The target was the bacterial small ribosomal subunit protein bS18, with the sequence: MMNSKKRQKLIRPVPRNCLFCNTKSEPDYKDVGILQKYVTERGKLLGRGRTGMCCKHQRRLARSVKHARHVALLPFVIRA

The starting antibody Fv, its heavy (H:) and light (L:) chains each numbered sequentially, was: VH: QVQLQESGPGLVKPSETLSLTCTVSGYSTSKKININWIRQPFGKGLEWMGYINSDGDRKFNPSLKNRVTISRDTSKNQFSLKLSSVTAADTAVYYCARHHKRAGLDYWGQGTTVTVSS VL: DIQMTQSPSSLSASVGDRVTITCRASQDILVILNWYQQKPGKAPKLLIYYDDILDSGVPSRFSGSGSGTDYTFTISSLQPEDIATYFCQQISSVPYTFGGGTKLEIK

Predicted complex (target, then binder):
Amino acid sequence: MMNSKKRQKLIRPVPRNCLFCNTKSEPDYKDVGILQKYVTERGKLLGRGRTGMCCKHQRRLARSVKHARHVALLPFVIRA
Amino acid sequence: QVQLQESGPGLVKPSETLSLTCTVSGYSTSKKININWIRQPFGKGLEWMGYINSDGDRKFNPSLKNRVTISRDTSKNQFSLKLSSVTAADTAVYYCARHHKRAGLDYWGQGTTVTVSS
Amino acid sequence: DIQMTQSPSSLSASVGDRVTITCRASQDILVILNWYQQKPGKAPKLLIYYDDILDSGVPSRFSGSGSGTDYTFTISSLQPEDIATYFCQQISSVPYTFGGGTKLEIK
């Protein structure tokens, strides 16, 4: 049985505003000032709806933030 | 270190095509250069015209209504701008500028003045 | 297209004054905003990128702040060499629009 998502012919949005694609650059864990722009006050990474990034660069941004947390350049997510 | 220089005719007749060259020099891996074109009418603000990135992808300001062509010759470290069907409103100083990975236009040419007049 | 509304269009201040220039975007630009200085007869010079990060060699009296749609550029103590026109630019989405500029003069 087909689900309703398939019947809607959902087309994944093409990222039109991915800064890293447009500038041919990559997230870098050492660029703390830049990475901080993509995390909330609690340290959670902003989602693609807010960042406008393509899937590839969103994953690489996530890896760079994780790396920066590991080496104590950024805080971990605050939960409780 | 990196230097950009615009060149081309300073006077263009209405309805003709404006054609400019941006030459990049200095010690850099120029294969990764993203070049933007910006213009500024005298005494006025800056208008972004478009860019060509290091892999040849291009974006243009829709306000220019497809009159803009941007290209590059990587063997000569040269970039070109063509603007078709010019009018007096296209009279401006034209700049090429490098877009660095940190999202800024960090190196600019000195600019070249183009006057559109009969 | 994202419109950038910059104010004031001109400003007169004395040496030593704190100077503030604002830019408002027509939609959220996620702090992907640059500030440029343009002296008469010269090309613009990048001062600040990503809202508040100073380019190399830029004096610390220059600063930026803001979020969402509202951004502020500040000169903490105006110097004579700061006479210029200042521009903001968003690069959150194409076309990469500039503000209208602020011409700064010394009284």

All structures and effects on binding were predicted from computer-modelled interfaces, and none was measured.

The first trial applied H:N34L + H:K101E + L:D52N to the starting design, the initial baseline. H:N34 in CDR-H1 lay against target T23 and hydrogen-bonded to its backbone, H:K101 in CDR-H3 grazed target S25, and L:D52 in CDR-L2 formed a salt bridge with target K37. Together, the edits were predicted to disfavor binding strongly and were discarded. The variant could not be placed reliably on the target. Losing the hydrogen-bonding amide or the salt bridge could have been responsible, but the edits could not be separated.

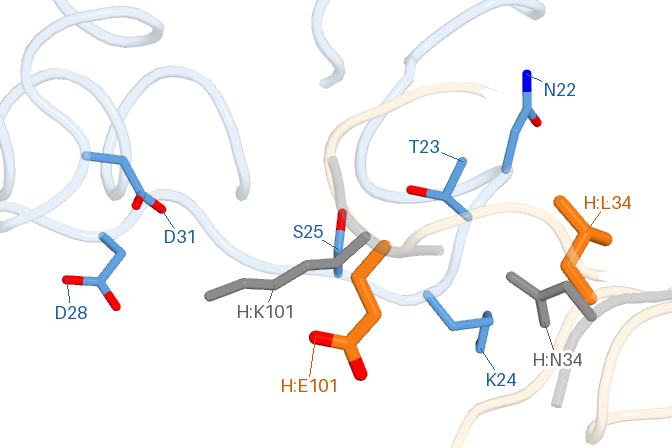
H:N34L + H:K101E near target T23, K24 and S25, with old side chains in gray, new ones in orange and target residues in blue. Throughout, dashed lines are the polar contacts of just the one model drawn; the text counts only contacts that most of the models share.

Trial 2 introduced H:N53S in CDR-H2, where the asparagine rested against target K24. In comparison to the baseline, this binder showed a loss of predicted affinity and was dropped. Its position on the target was uncertain. Serine is polar but shorter, and may have failed to reach the lysine.

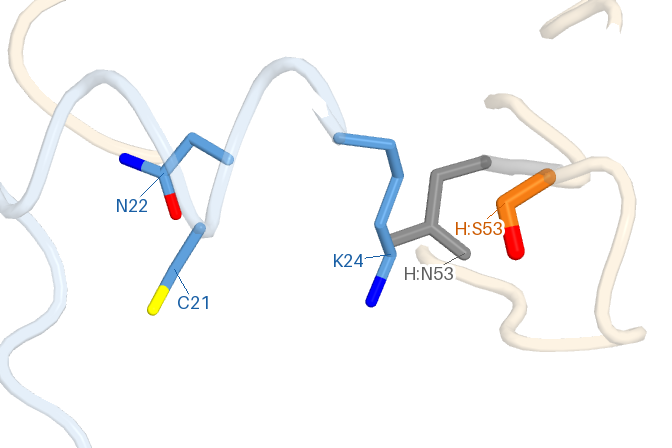
H:N53S with target C21, N22 and K24.

Trial 3 combined H:Y51E + H:D55S + H:K101R. In CDR-H2, H:Y51 packed against and hydrogen-bonded to target N22, while H:D55 lay along target K24 and paired with its charge. H:K101 only brushed target S25. The variant was modelled as a severely compromised binder and was rejected. No dependable complex emerged. Removing both an aromatic ring and a salt bridge from one loop was a plausible cause, though neither loss was isolated.

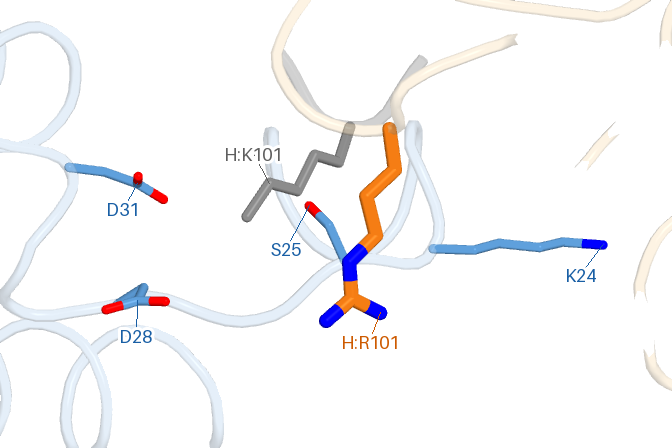
H:K101R with target K24, S25, D28 and D31.

Trial 4 tested H:N34R alone, replacing the amide that bonded to the backbone of target T23. This edit was computed to disfavor binding strongly, and the asparagine stayed. The model settled on no clear binding mode. A backbone hydrogen bond demands precise spacing, which a long, charged arginine probably could not reproduce. The leucine of trial 1 also lacked this short polar group.

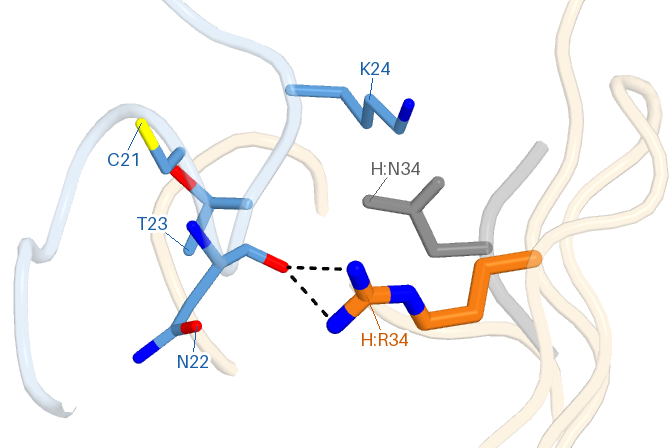
H:N34R with target C21, N22, T23 and K24.

Trial 5 made the edit L:Y50H in CDR-L2. The tyrosine sat among target L19, I34, K37 and Y38, all in helices, and hydrogen-bonded to Y38. Relative to the baseline, the binder suffered a large loss of predicted affinity and was set aside. Its contacts could not be assigned with confidence. The smaller, more polar histidine ring likely covered this largely nonpolar patch poorly and fell short of the hydrogen bond.

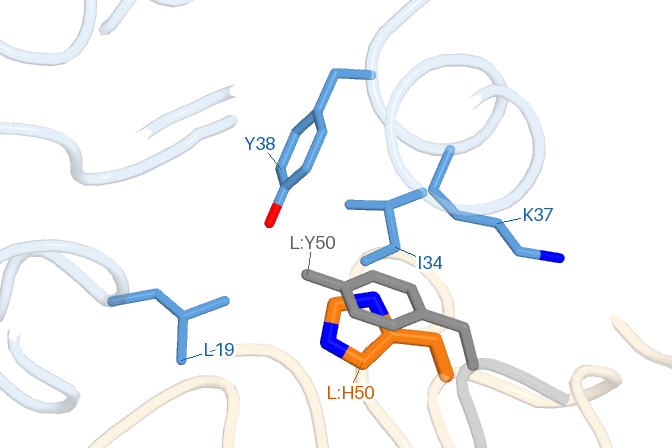
L:Y50H with target L19, I34, K37 and Y38.

Trial 6 joined H:Y51I + L:Y50D + L:S93M. The two tyrosines had engaged target N22 and the patch around target Y38, respectively, and L:S93 in CDR-L3 had touched target N17. This variant behaved in the prediction as a much weaker binder and was not kept. It had no trustworthy docked structure. Given trial 5, the loss of L:Y50 may have sufficed, although the other edits could have contributed.

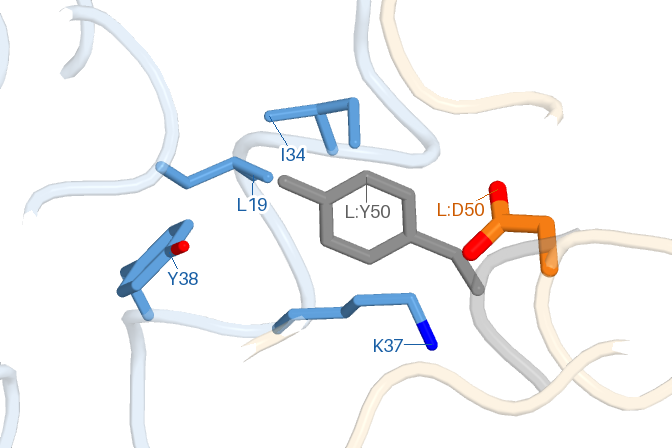
L:Y50D with target L19, I34, K37 and Y38.

Trial 7 introduced L:V31E in CDR-L1, where the valine packed against target K37. The edit was predicted to be highly unfavorable for binding and was abandoned. No convincing arrangement was found, even though glutamate might have paired with the lysine. Possibly this position needed nonpolar contact with the hydrocarbon stem of K37, whose charge already had a partner in L:D52.

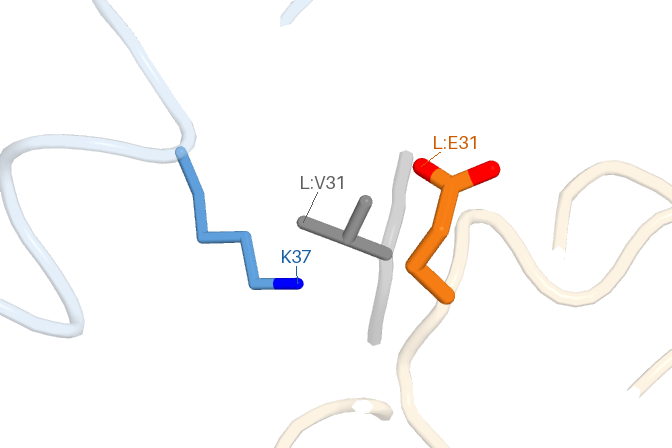
L:V31E with target K37.

Trial 8 examined H:K101R by itself, at the lysine that skimmed target S25. Compared with the baseline, the binder showed essentially no change in computed affinity, and the lysine was retained. Arginine made the same marginal contact and carried the same charge. This suggested that the loss in trial 3 came mainly from its CDR-H2 edits.

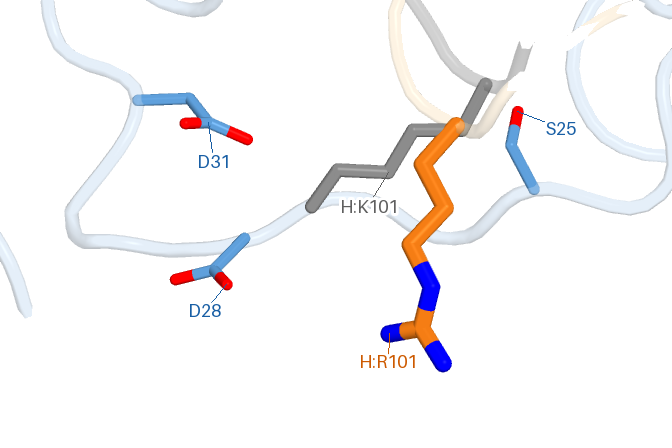
H:K101R with target S25, D28 and D31.

Trial 9 applied L:I32G to the CDR-L1 residue that packed against target L19. The variant was modelled as a compromised binder and was not adopted. Its placement remained unresolved. With no side chain, glycine presumably left a gap beside the leucine and may also have loosened the loop.

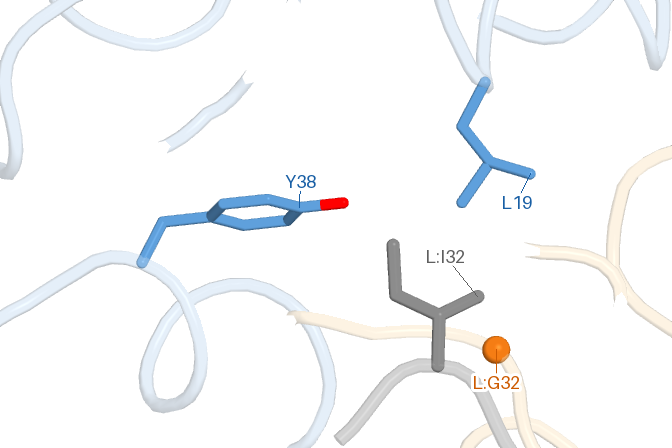
L:I32G with target L19 and Y38.

Trial 10 tested H:D55Y, replacing the aspartate that lay against target K24 and formed a salt bridge with it. The edit was computed to disfavor binding heavily and was rejected. The variant yielded no reliable complex. Tyrosine removed the negative charge and added bulk, either of which could have disturbed a close fit around the lysine.

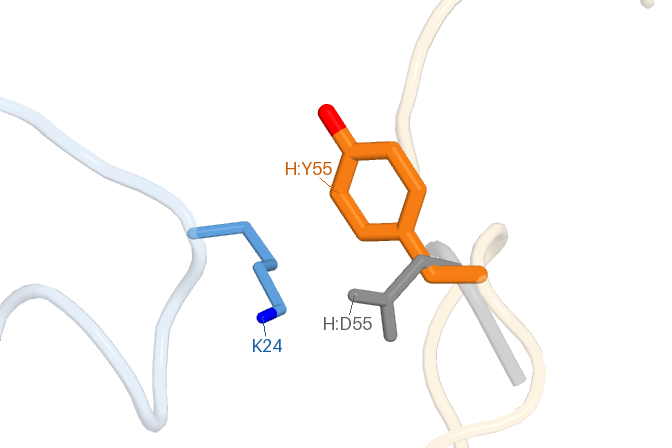
H:D55Y with target K24, the variant laid onto the earlier design's pose.

Trial 11 returned with L:Y50L to the tyrosine lying among target L19, I34, K37 and Y38. Against the baseline, this binder showed a steep fall in predicted affinity, and the tyrosine stayed. Its binding geometry was indeterminate. Since neither leucine nor histidine served, the site appeared to need more than hydrophobicity or aromaticity alone, probably a broad ring together with a hydroxyl reaching Y38.

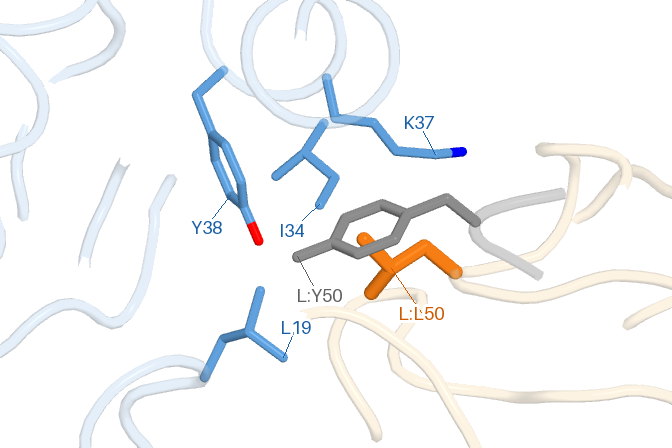
L:Y50L with target L19, I34, K37 and Y38.

Trial 12 introduced L:S92F in CDR-L3, where the serine made only glancing contact with target N17. The variant was predicted to behave as an improved binder and became the baseline. Phenylalanine still grazed N17 and now also reached target R50 and T51. The ring may have covered surface that serine left open, but such light contacts explained the gain only in part.

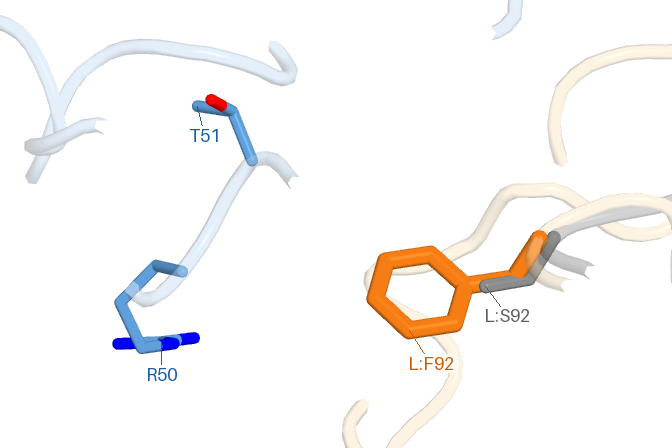
L:S92F with target R50 and T51.

Trial 13 made the edit L:L30P in CDR-L1. In the new baseline, this leucine nestled against target Y38, L46, R50 and T51. The edit disfavored binding in the model and was discarded. Proline kept only the contact with R50, while the salt bridge from L:D28 to target R50 and the packing of L:V31 on target K37 disappeared. Bonds regained from H:N34 to target T23 and from H:D57 to target K24 did not compensate. Proline probably both shortened the nonpolar reach and reshaped the loop.

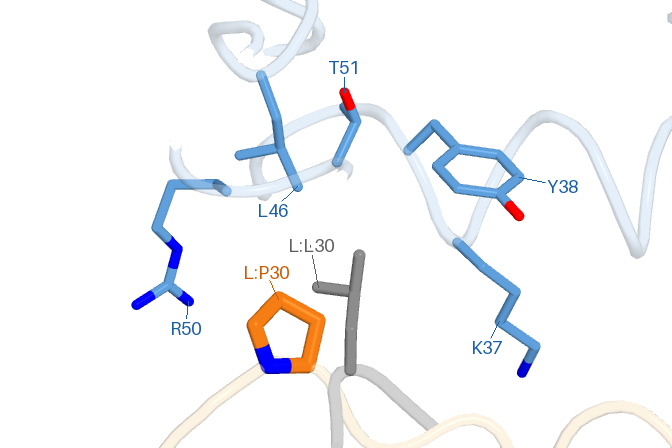
L:L30P with target K37, Y38, L46, R50 and T51.

Trial 14 tested L:V31Y, again at the valine resting on target K37. In comparison to the baseline, the binder showed a gain in predicted affinity, and the edit was carried forward. Tyrosine packed against the same lysine, although L:Y96 lost its hydrogen bond to target N22. An aromatic face likely suited the lysine's long stem better than valine did, a reading consistent with the poor result for glutamate.

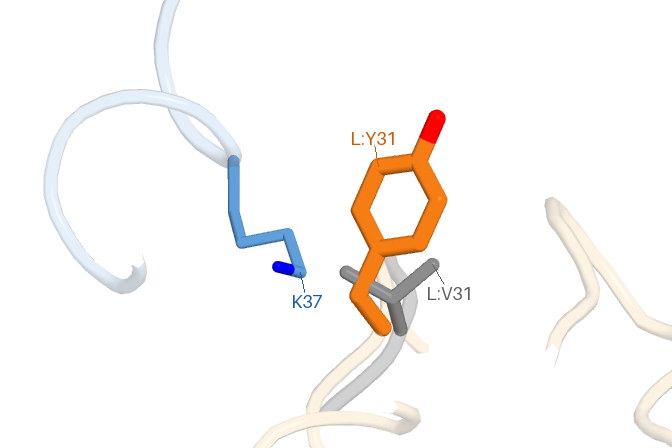
L:V31Y with target K37.

Trial 15 combined L:L30H + L:I53F + L:F92Y. L:L30 contacted target Y38, L46, R50 and T51, L:I53 in CDR-L2 lay on target G33 and I34, and L:F92 lightly touched target N17, R50 and T51. The variant was computed to be a greatly compromised binder and was dropped. It could not be positioned with any certainty. Added polarity at L:30 or L:92, or crowding against the helix at L:53, could each have contributed.

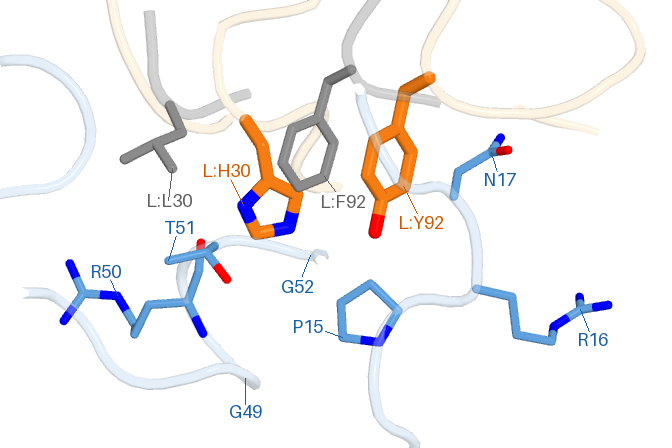
L:L30H + L:F92Y with target residues including N17, R50 and T51.

Trial 16 applied L:V94L in CDR-L3, where the valine was linked to target N17 by a backbone hydrogen bond. The edit had a neutral predicted influence on binding, so the baseline stood. Leucine preserved that bond and added contact with target N22. Nonpolar packing against a polar amide may have been worth little on its own.

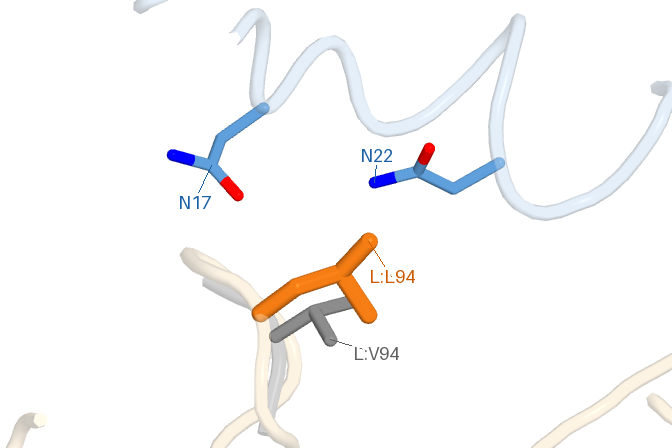
L:V94L with target N17 and N22.

Trial 17 brought together H:K31R + L:I32V + L:V94L. H:K31 in CDR-H1 had no persistent target contact, L:I32 packed against target L19, and L:V94 had its backbone hydrogen bond to target N17. Compared with the baseline, this binder gained predicted affinity, and all three edits were kept. H:R31 likewise made no lasting contact, and L:V32 still met L19. L:L94 kept the hydrogen bond while packing against target N17 and N22, and L:F92 settled onto target T51. Valine, unlike glycine, preserved nonpolar contact at L:32 and may have let the light chain seat more closely. L:V94L had been neutral alone, however, and no single edit could be credited.

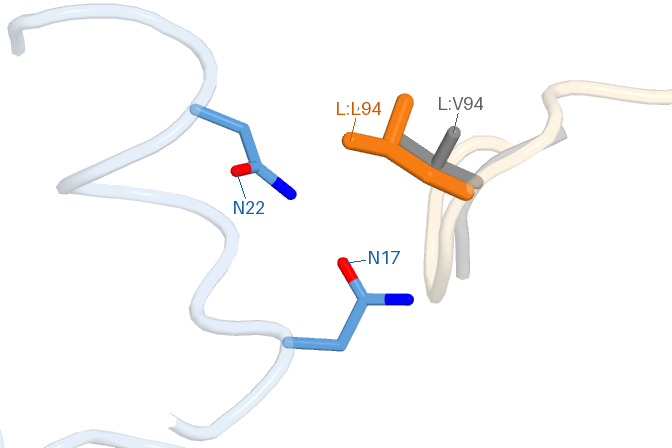
L:V94L with target N17 and N22.

Trial 18 tested H:D55E, at the aspartate that packed against and charge-paired with target K24. The variant was modelled as a weaker binder, and the aspartate was retained. Glutamate kept both interactions, but H:N34 lost its hydrogen bond to the backbone of target T23, and L:S93 lost contact with target N17. The extra methylene may have shifted the binder. Together with trial 10, this suggested that length mattered here as well as charge.

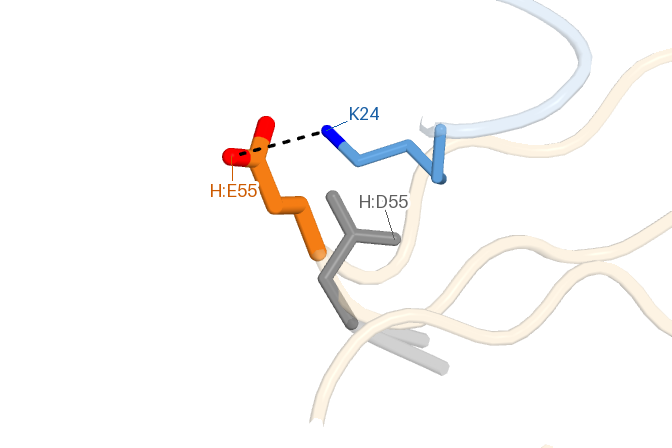
H:D55E with target K24.

The best design was that of trial 17, carrying H:K31R + L:V31Y + L:I32V + L:S92F + L:V94L. It had a confidently modelled interface and was predicted to bind far better than the starting design. Its sequence was: VH: QVQLQESGPGLVKPSETLSLTCTVSGYSTSRKININWIRQPFGKGLEWMGYINSDGDRKFNPSLKNRVTISRDTSKNQFSLKLSSVTAADTAVYYCARHHKRAGLDYWGQGTTVTVSS VL: DIQMTQSPSSLSASVGDRVTITCRASQDILYVLNWYQQKPGKAPKLLIYYDDILDSGVPSRFSGSGSGTDYTFTISSLQPEDIATYFCQQIFSLPYTFGGGTKLEIK

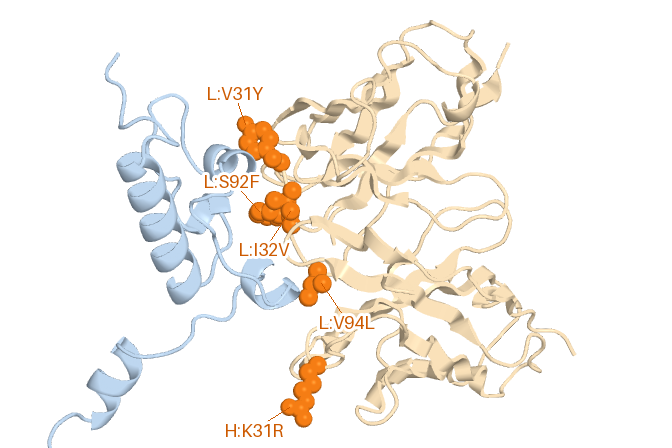
The final complex, with the target in pale blue, the binder in pale orange and side chains that differ from the start as orange spheres.

On the heavy chain, the predictions favored short, accurately placed polar side chains facing the target's N22 to K24 stretch: asparagine at H:34 and H:53, and aspartate at H:55. H:Y51 also engaged target N22, and salt bridges joined H:R102, L:D28 and L:D52 to target D31, R50 and K37, respectively, although none of these binder residues was edited alone. H:101 accepted either lysine or arginine.

On the light chain, the predictions favored aromatic and aliphatic cover for the target's helices. This meant tyrosine at L:50 against target I34, K37 and Y38, tyrosine at L:31 along target K37, leucine at L:30 and phenylalanine at L:92 near target T51, and a branched nonpolar residue at L:32 on target L19. They argued against replacing L:Y50, putting glycine or proline at these CDR-L1 contacts, changing the size of the polar residues around target T23 and K24, and adding an acid at L:31 merely because a lysine lay nearby.